# Replacements at a nanobody's interface with a carrier domain-containing protein

The target was a carrier domain-containing protein from Oscillospiraceae, possibly just one domain of it.

Target sequence: MIFKINYEKVIINTLKEIASDKNINKDTIILKDIYIDSMGWLQFLIKLEKKLKCTFEPDFLAKGKYETVEDLINGIKNYVNSK

Starting nanobody (VHH): QVQLVESGGGLVQAGGSLRLSCAASGSDLYIESIGWYRQAPGKQRELVAVIDIYGDTTYADSVEGRSTISSDNAKNTVYLQLSSLKPEDTAVYYCNAKASGPGPSNILYDYWGQGTQVTVSS

This is the structural model for those sequences.
């Protein structure tokens, strides 16, 4: 494919937009170091749907076991590629 | 690195049509957009059309309505269809890719092909 999505860039930038935190990286621990409430996580998914031109099931985040940002990146990448 | 190979240029009569191809290859980079630029003798290089990874397109005013940019993922190729060609369209046409490296950096790198000559005779 001539176009390849940079999931790390897209997801980290989207997290930074919601959390207003420029220190987020792939090693960041989600539940410990990222301060996003339930509305913020919904906004995160909505922004990702627009950026990736895809849809997520409403419970996508709840079903995943994402400790680090890297885990979340890989989970989203695998989900998008499985469709 | 990204490698771009243009083809499909040549001599064409005014009012005619031509399809330019840009075959893309490479590794370790993320191509976010591929576009076509052109440069006529004595003029600055100018945008013709660009398509991004989501299929969104932008056209220069000078070719709007007479050009279509599209992509074929199976062939790793971006096409520029030019129609209703005018002598003013005579130029070297260059393929450009804007790509990012691994990681979250917003820095984009430009990669250019060798160019293909389009000559429109009256």
């Amino acid at each position: 494919m001539i176009f390849k999505i940079n999931y790390e860039k897209v997801i980290i930038n989207t997290l930074k937009e919601i959390a207003s935190d420029k220190n987020i990286n792939k090693d960041t621990i989600i539940l410990k170091d990222i301060y996003i409430d339930s509305m913020g996580w919904l906004q995160f998914l909505i922004k990702l749907e627009k950026k990736l031109k895809c849809t997520f099931e409403p419970d996508f985040l709840a079903k995943g076991k994402y400790e680090t940002v890297e885990d979340l990146i890989n989970g989203i990448k695998n989900y998008v590629n499985s469709k | 690195q990204v490698q771009l190979v243009e083809s499909g240029g040549g001599l064409v009569q005014a009012g005619g049509s031509l399809r330019l191809s840009c075959a893309a290859s490479g590794s370790d980079l993320y191509i976010e957009s591929i576009g076509w630029y052109r440069q006529a003798p004595g003029k600055q290089r100018e945008l013709v059309a660009v398509i991004d990874i989501y299929g969104d397109t932008t056209y220069a005013d000078s070719v709007e309505g007479r050009s279509t940019i599209s992509s074929d993922n199976a062939k790793n190729t971006v096409y520029l269809q030019l129609s209703s060609l005018k002598p003013e369209d005579t130029a070297v046409y260059y393929c450009n890719a804007k790509a990012s490296g691994p990681g979250p950096s917003n820095i984009l790198y430009d990669y250019w092909g060798q160019g293909t000559q389009v000559t429109v005779s009256s």

All structures and binding outcomes described here were computed, and none was measured. Residues are numbered sequentially along each chain, without an antibody numbering scheme.

The site comprised the target's N-terminal loop (Met1 to Asn6), the helix after it (Glu8, Lys9, Ile12 and Asn13), and a patch where helical Lys51 and Leu52 led into loop residue Lys53. In the starting nanobody, CDR1 lay along the N-terminal loop and reached Lys9, while framework Asn76 hydrogen-bonded to the backbone of target Met1 and Ile2. CDR2 spanned target Phe3, Ile5 and the Leu52 patch, and CDR3 met Asn6 and the adjoining helix.

Each candidate was made from, and compared with, the best design so far, called the current lead. All replacements were in the nanobody.

## Asp56 to Ser

Replacing Asp56 with Ser in CDR2 left the modelled interaction about the same, and the starting design remained the lead. The salt bridge to target Lys53 disappeared and Ser found no lasting partner, while nanobody Ile31 picked up target Ile2. Either the bridge contributed little or the new packing offset its loss.

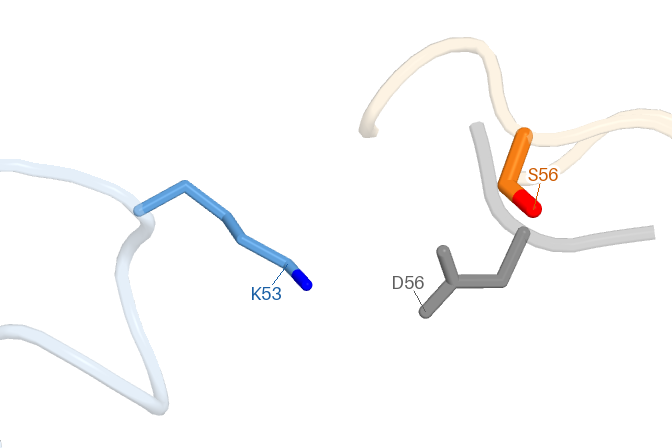
Asp56 to Ser, with the old side chain in gray, the new one in orange and target Lys53 in blue. Dashes in these pictures mark polar contacts in a single prediction; the text follows the consensus of the predictions, so the two can differ.

## Ser100 to Arg

With Ser100 changed to Arg in CDR3, the modelled interaction got weaker, and the candidate was dropped. Ser had hydrogen-bonded to target Asn6, whereas the Arg complex could not be placed reliably. A long, positive side chain may fit poorly so near target Lys9.

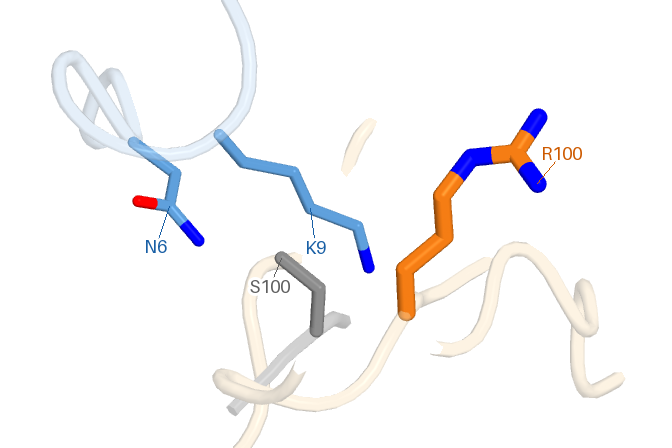
Ser100 to Arg, with target Asn6 and Lys9.

## Asn106 to Asp

Asn106 to Asp in CDR3 made little difference to the modelled interaction and was not kept. Asp, similar in shape but negatively charged, preserved the hydrogen bond to target Asn13, which either side chain can accept. Nanobody Ile31 also gained contact with target Ile2.

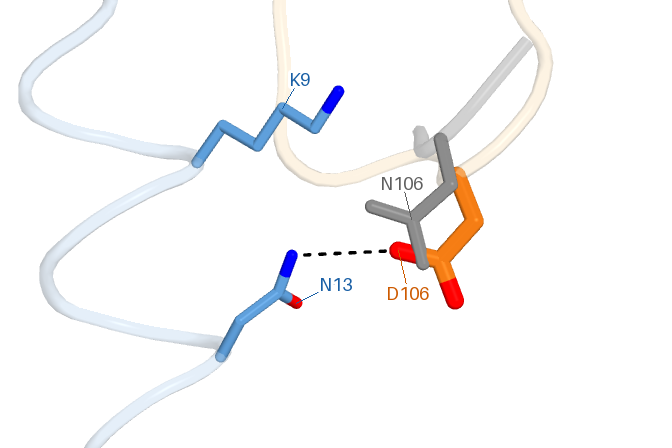
Asn106 to Asp, with target Lys9 and Asn13.

## Ser100 to Lys

Changing Ser100 to Lys made the modelled interaction far weaker, so Ser stayed. No dependable arrangement emerged to show what became of the bond to target Asn6. Together with Arg, this suggested that length, positive charge or both were unwelcome here.

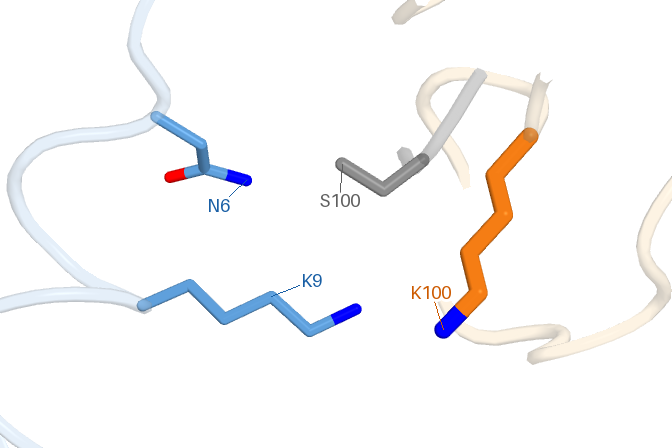
Ser100 to Lys, with target Asn6 and Lys9.

## Tyr30 to Asn

Tyr30 to Asn in CDR1 weakened the modelled interaction greatly and was discarded. Tyr had rested against target Lys4, Ile5 and Asn6. The new geometry was uncertain, but a small amide probably could not cover that stretch as the broad ring had.

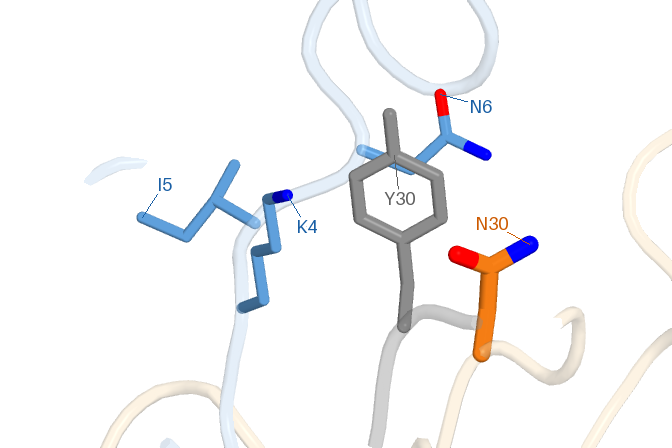
Tyr30 to Asn, with target Lys4, Ile5 and Asn6.

## Gly101 to Ala and Asn106 to Glu

Two CDR3 replacements, Gly101 to Ala and Asn106 to Glu, made the modelled interaction stronger, and this candidate became the current lead. Ala kept the backbone hydrogen bond to target Asn6, and Glu kept the bond to Asn13. Nanobody Pro104 gained a backbone hydrogen bond to Asn13, while Tyr54 stopped packing against target Lys51. Ala may have stiffened the loop, or the longer Glu may have let it settle differently, but their effects could not be separated.

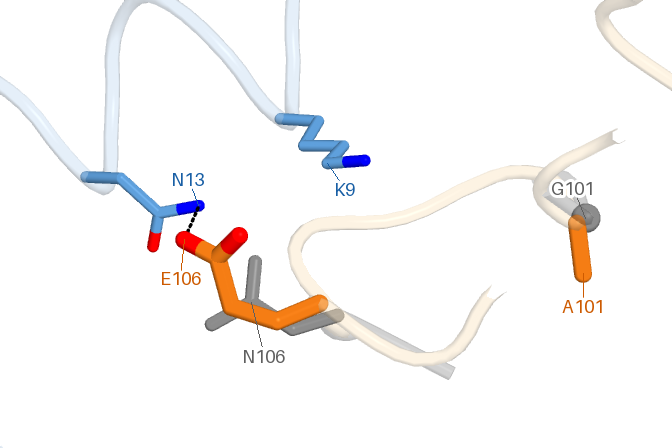
Gly101 to Ala and Asn106 to Glu, with target Lys9 and Asn13.

## Gly103 to Ser

After Gly103 to Ser in CDR3, the modelled interaction was much weaker, and the lead stood. The Gly backbone had hydrogen-bonded to target Asn6, and the Ser complex was too uncertain to interpret. Sitting between two prolines, this position may need backbone angles that Gly reaches most easily, or may lack room for a side chain.

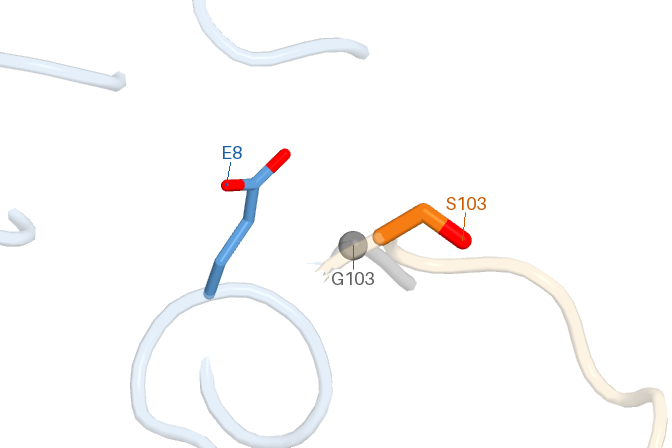
Gly103 to Ser, with target Glu8.

## Ala101 to Leu

Ala101 to Leu left the modelled interaction essentially unchanged, so Ala was retained. The hydrogen bond to target Asn6 survived, although nanobody Ile53 lost a contact it made with target Lys4 in the lead. Position 101 bonded through its backbone, which probably explains its tolerance of extra bulk.

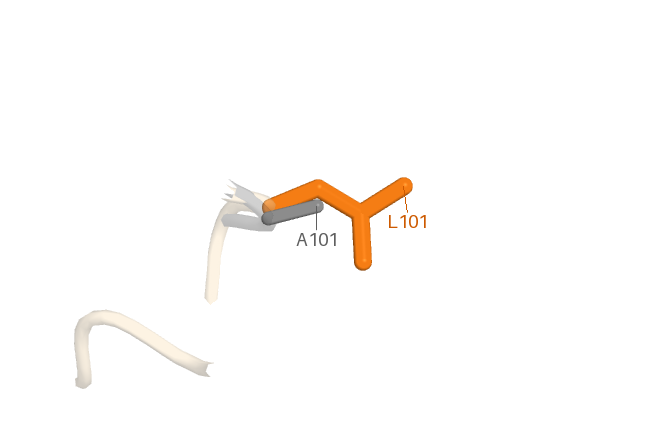
Ala101 to Leu, with no target residue close enough to draw.

## Ser33 to Pro

Ser33 to Pro in CDR1 gave a weaker modelled interaction and was set aside. Ser had only grazed target Phe3, Pro made no consistent contact, and nanobody Ile53 again lost target Lys4. Pro restricts the backbone and removes its amide hydrogen, so it may have disturbed neighbouring interface residues.

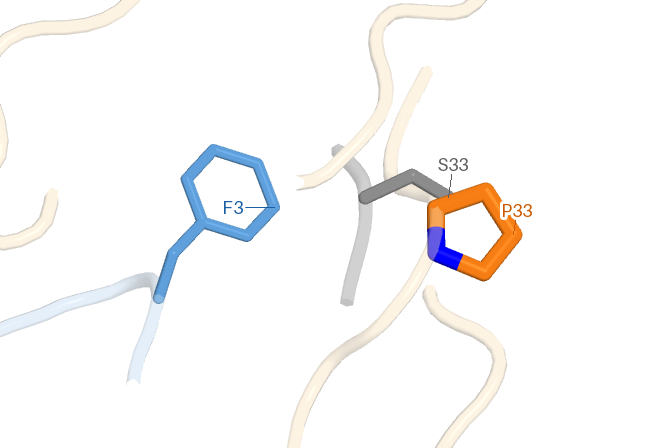
Ser33 to Pro, with target Phe3.

## Ile53 to Val and Ser100 to Trp

Combining Ile53 to Val in CDR2 with Ser100 to Trp in CDR3 weakened the modelled interaction, and neither was kept. Val held target Phe3 and Ile5 but missed Lys4, while Trp lay against Lys9 and gave up the bond to Asn6.

The changes spread further. Nanobody Glu32 lost its salt bridge to target Lys9, and Tyr54 lost its Leu52 contact and its hydrogen bond to the Lys51 backbone. New packing, of nanobody Ile51 and Ser71 against Phe3 and of Tyr54 against Lys51, did not compensate. Bulky Trp may have shifted the interface, though Val could share responsibility.

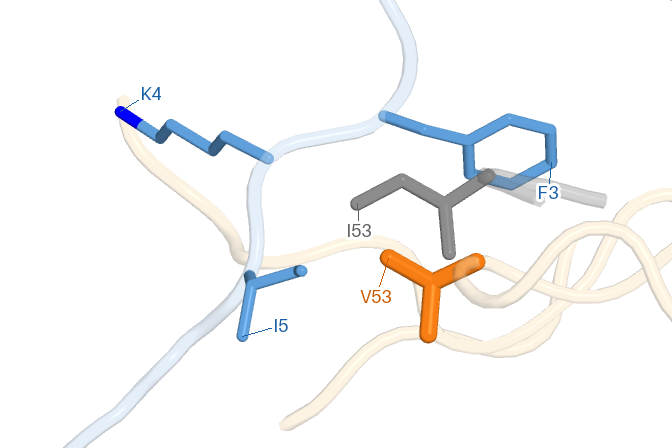
Ile53 to Val, with target Phe3, Lys4 and Ile5.

## Tyr54 to Val and Pro102 to Tyr

With Tyr54 to Val in CDR2 and Pro102 to Tyr in CDR3, the modelled interaction got weaker, leaving the lead unchanged. Val still touched target Leu52 and Lys53 but had no bond to the Lys51 backbone. Tyr102 leaned on target Asn6 and Glu8, where Pro had only brushed Asn6, yet nanobody Pro104 lost its bond to Asn13. The cost could have come from losing the ring at 54, loosening CDR3, or both.

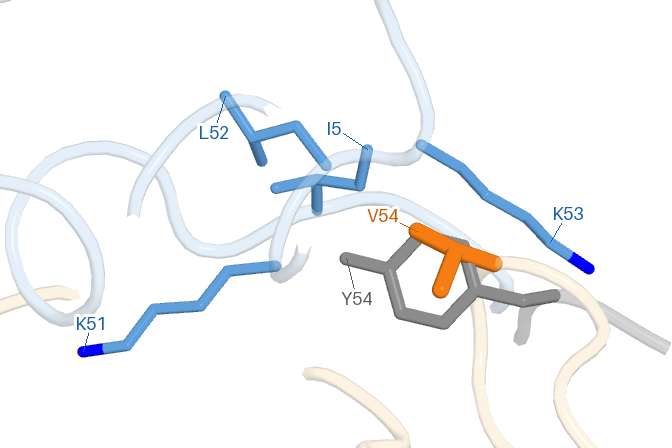
Tyr54 to Val, with target Ile5, Lys51, Leu52 and Lys53.

## Tyr30 to Leu

Tyr30 to Leu weakened the modelled interaction and was not carried forward. Leu reached target Lys4 and Asn6 but not Ile5, and packing against target Met1 passed from nanobody Asn76 to Asn73. As with Asn at this position, a smaller side chain seemed unable to replace the ring's flat surface, even when hydrophobic.

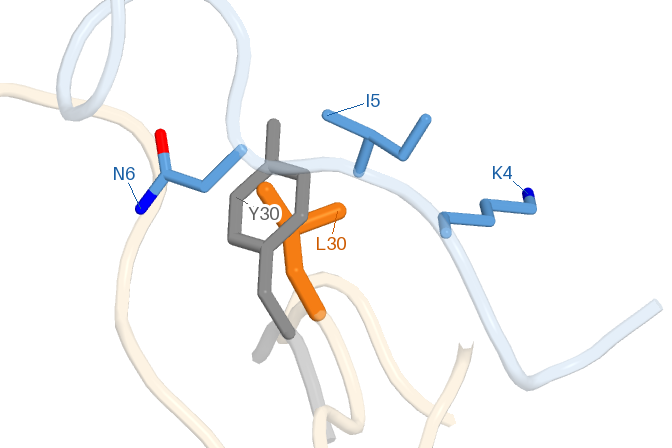
Tyr30 to Leu, with target Lys4, Ile5 and Asn6.

## Tyr54 to Phe

Tyr54 to Phe strengthened the modelled interaction and joined the current lead. Removing the hydroxyl cost the hydrogen bond to the target's Lys51 backbone, but the ring kept Leu52 and Lys53 and added Ile5. Nanobody Asn73 also met target Met1. Nonpolar packing apparently mattered more here, perhaps because the hydroxyl's bond had not repaid the cost of shedding its water.

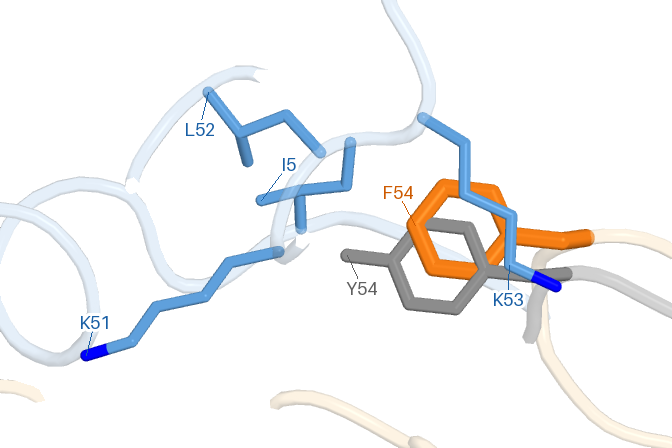
Tyr54 to Phe, with target Ile5, Lys51, Leu52 and Lys53.

## Ile107 to Glu

When Ile107 in CDR3 became Glu, the modelled interaction held roughly level, and the lead kept Ile. Neither residue engaged the target consistently, which probably explains why adding a charge mattered so little.

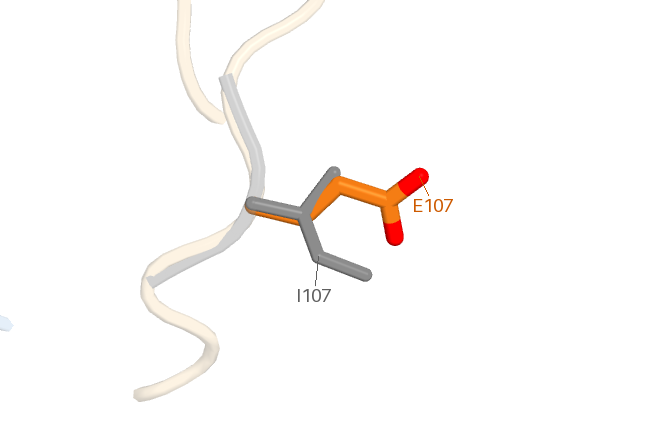
Ile107 to Glu, with no target residue close enough to draw.

## Ile53 to Leu

Ile53 to Leu produced a stronger modelled interaction and a new current lead. Both isomers lay against target Phe3 and Ile5, while packing against target Ile2 was gained by nanobody Ile34 and lost by Asn76. These contacts do not clearly explain the gain, though Leu branches farther from the backbone and may have fitted the hydrophobic surface better.

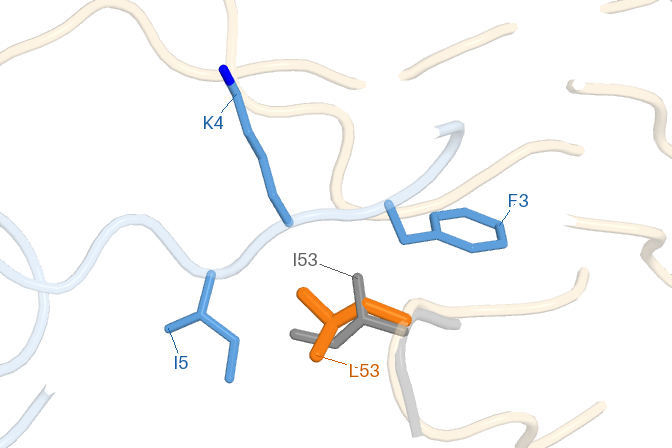
Ile53 to Leu, with target Phe3, Lys4 and Ile5.

## Tyr30 to Leu and Glu32 to Asp

Pairing Tyr30 to Leu with Glu32 to Asp in CDR1 made the modelled interaction far weaker, and both were dropped. In the lead, Tyr covered target Lys4 to Asn6 and Glu formed the salt bridge to Lys9, but this candidate had no trustworthy placement. Leu alone had cost less in an earlier lead, hinting that the shorter Asp added harm by reaching Lys9 poorly.

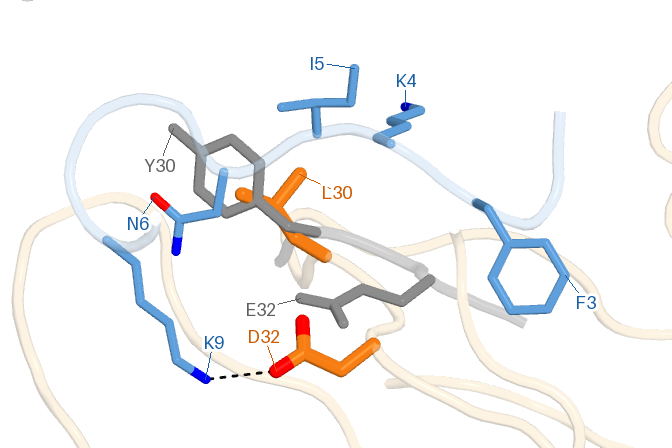
Tyr30 to Leu and Glu32 to Asp, with target Phe3, Lys4, Ile5, Asn6 and Lys9.

## Ile51 to Met

Replacing Ile51 with Met in CDR2 weakened the modelled interaction, so Ile remained. Met settled against target Phe3, which Ile had scarcely reached, so the contacts do not account for the loss. The flexible Met may have supported CDR2 less well.

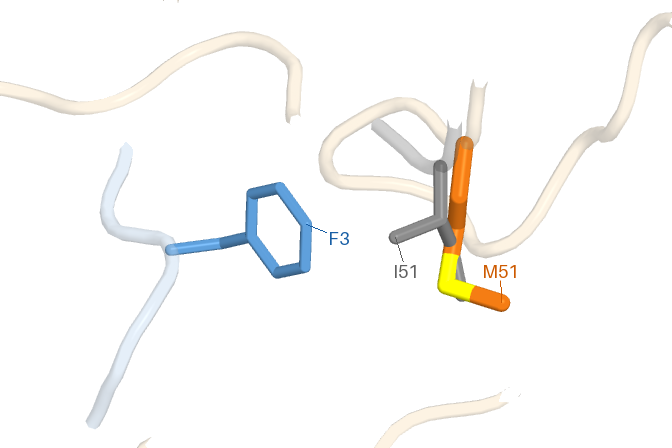
Ile51 to Met, with target Phe3.

## The final design and what the predictions favor

The best design overall: QVQLVESGGGLVQAGGSLRLSCAASGSDLYIESIGWYRQAPGKQRELVAVIDLFGDTTYADSVEGRSTISSDNAKNTVYLQLSSLKPEDTAVYYCNAKASAPGPSEILYDYWGQGTQVTVSS

It carried Ile53 to Leu, Tyr54 to Phe, Gly101 to Ala and Asn106 to Glu. Its modelled interaction was far stronger than the starting design's, and its interface was predicted with moderate confidence. In this structure Phe54 no longer touched target Ile5, and Glu106 packed against Asn13 without a hydrogen bond, so those earlier contacts deserve caution.

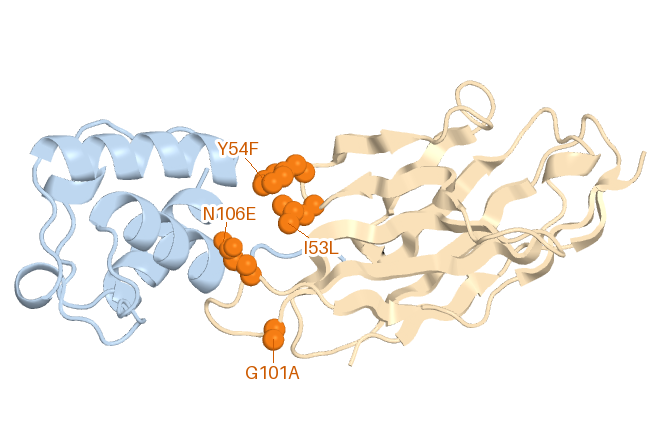
The whole final complex, with the target in pale blue, the nanobody in pale orange and side chains that differ from the start as orange spheres.

Against this target, the predictions favor well-shaped nonpolar surfaces: Tyr at binder position 30 along target Lys4 to Asn6, Leu at 53 against Phe3 and Ile5, and Phe at 54 against Leu52 and Lys53. Binder Ile31, Ile34 and Asn76 also held the N-terminal loop, but were never varied.

On the polar side, they favor a small Ser at 100 and Gly at 103 bonding to target Asn6, the pairing of Ala101 with Glu106, and probably the reach of Glu32 toward Lys9. Positions 56, 101 and 107 each tolerated a quite different side chain. The predictions argue against long cationic residues at 100, smaller nonaromatic ones at 30, Ser at 103, Pro at 33 and Met at 51.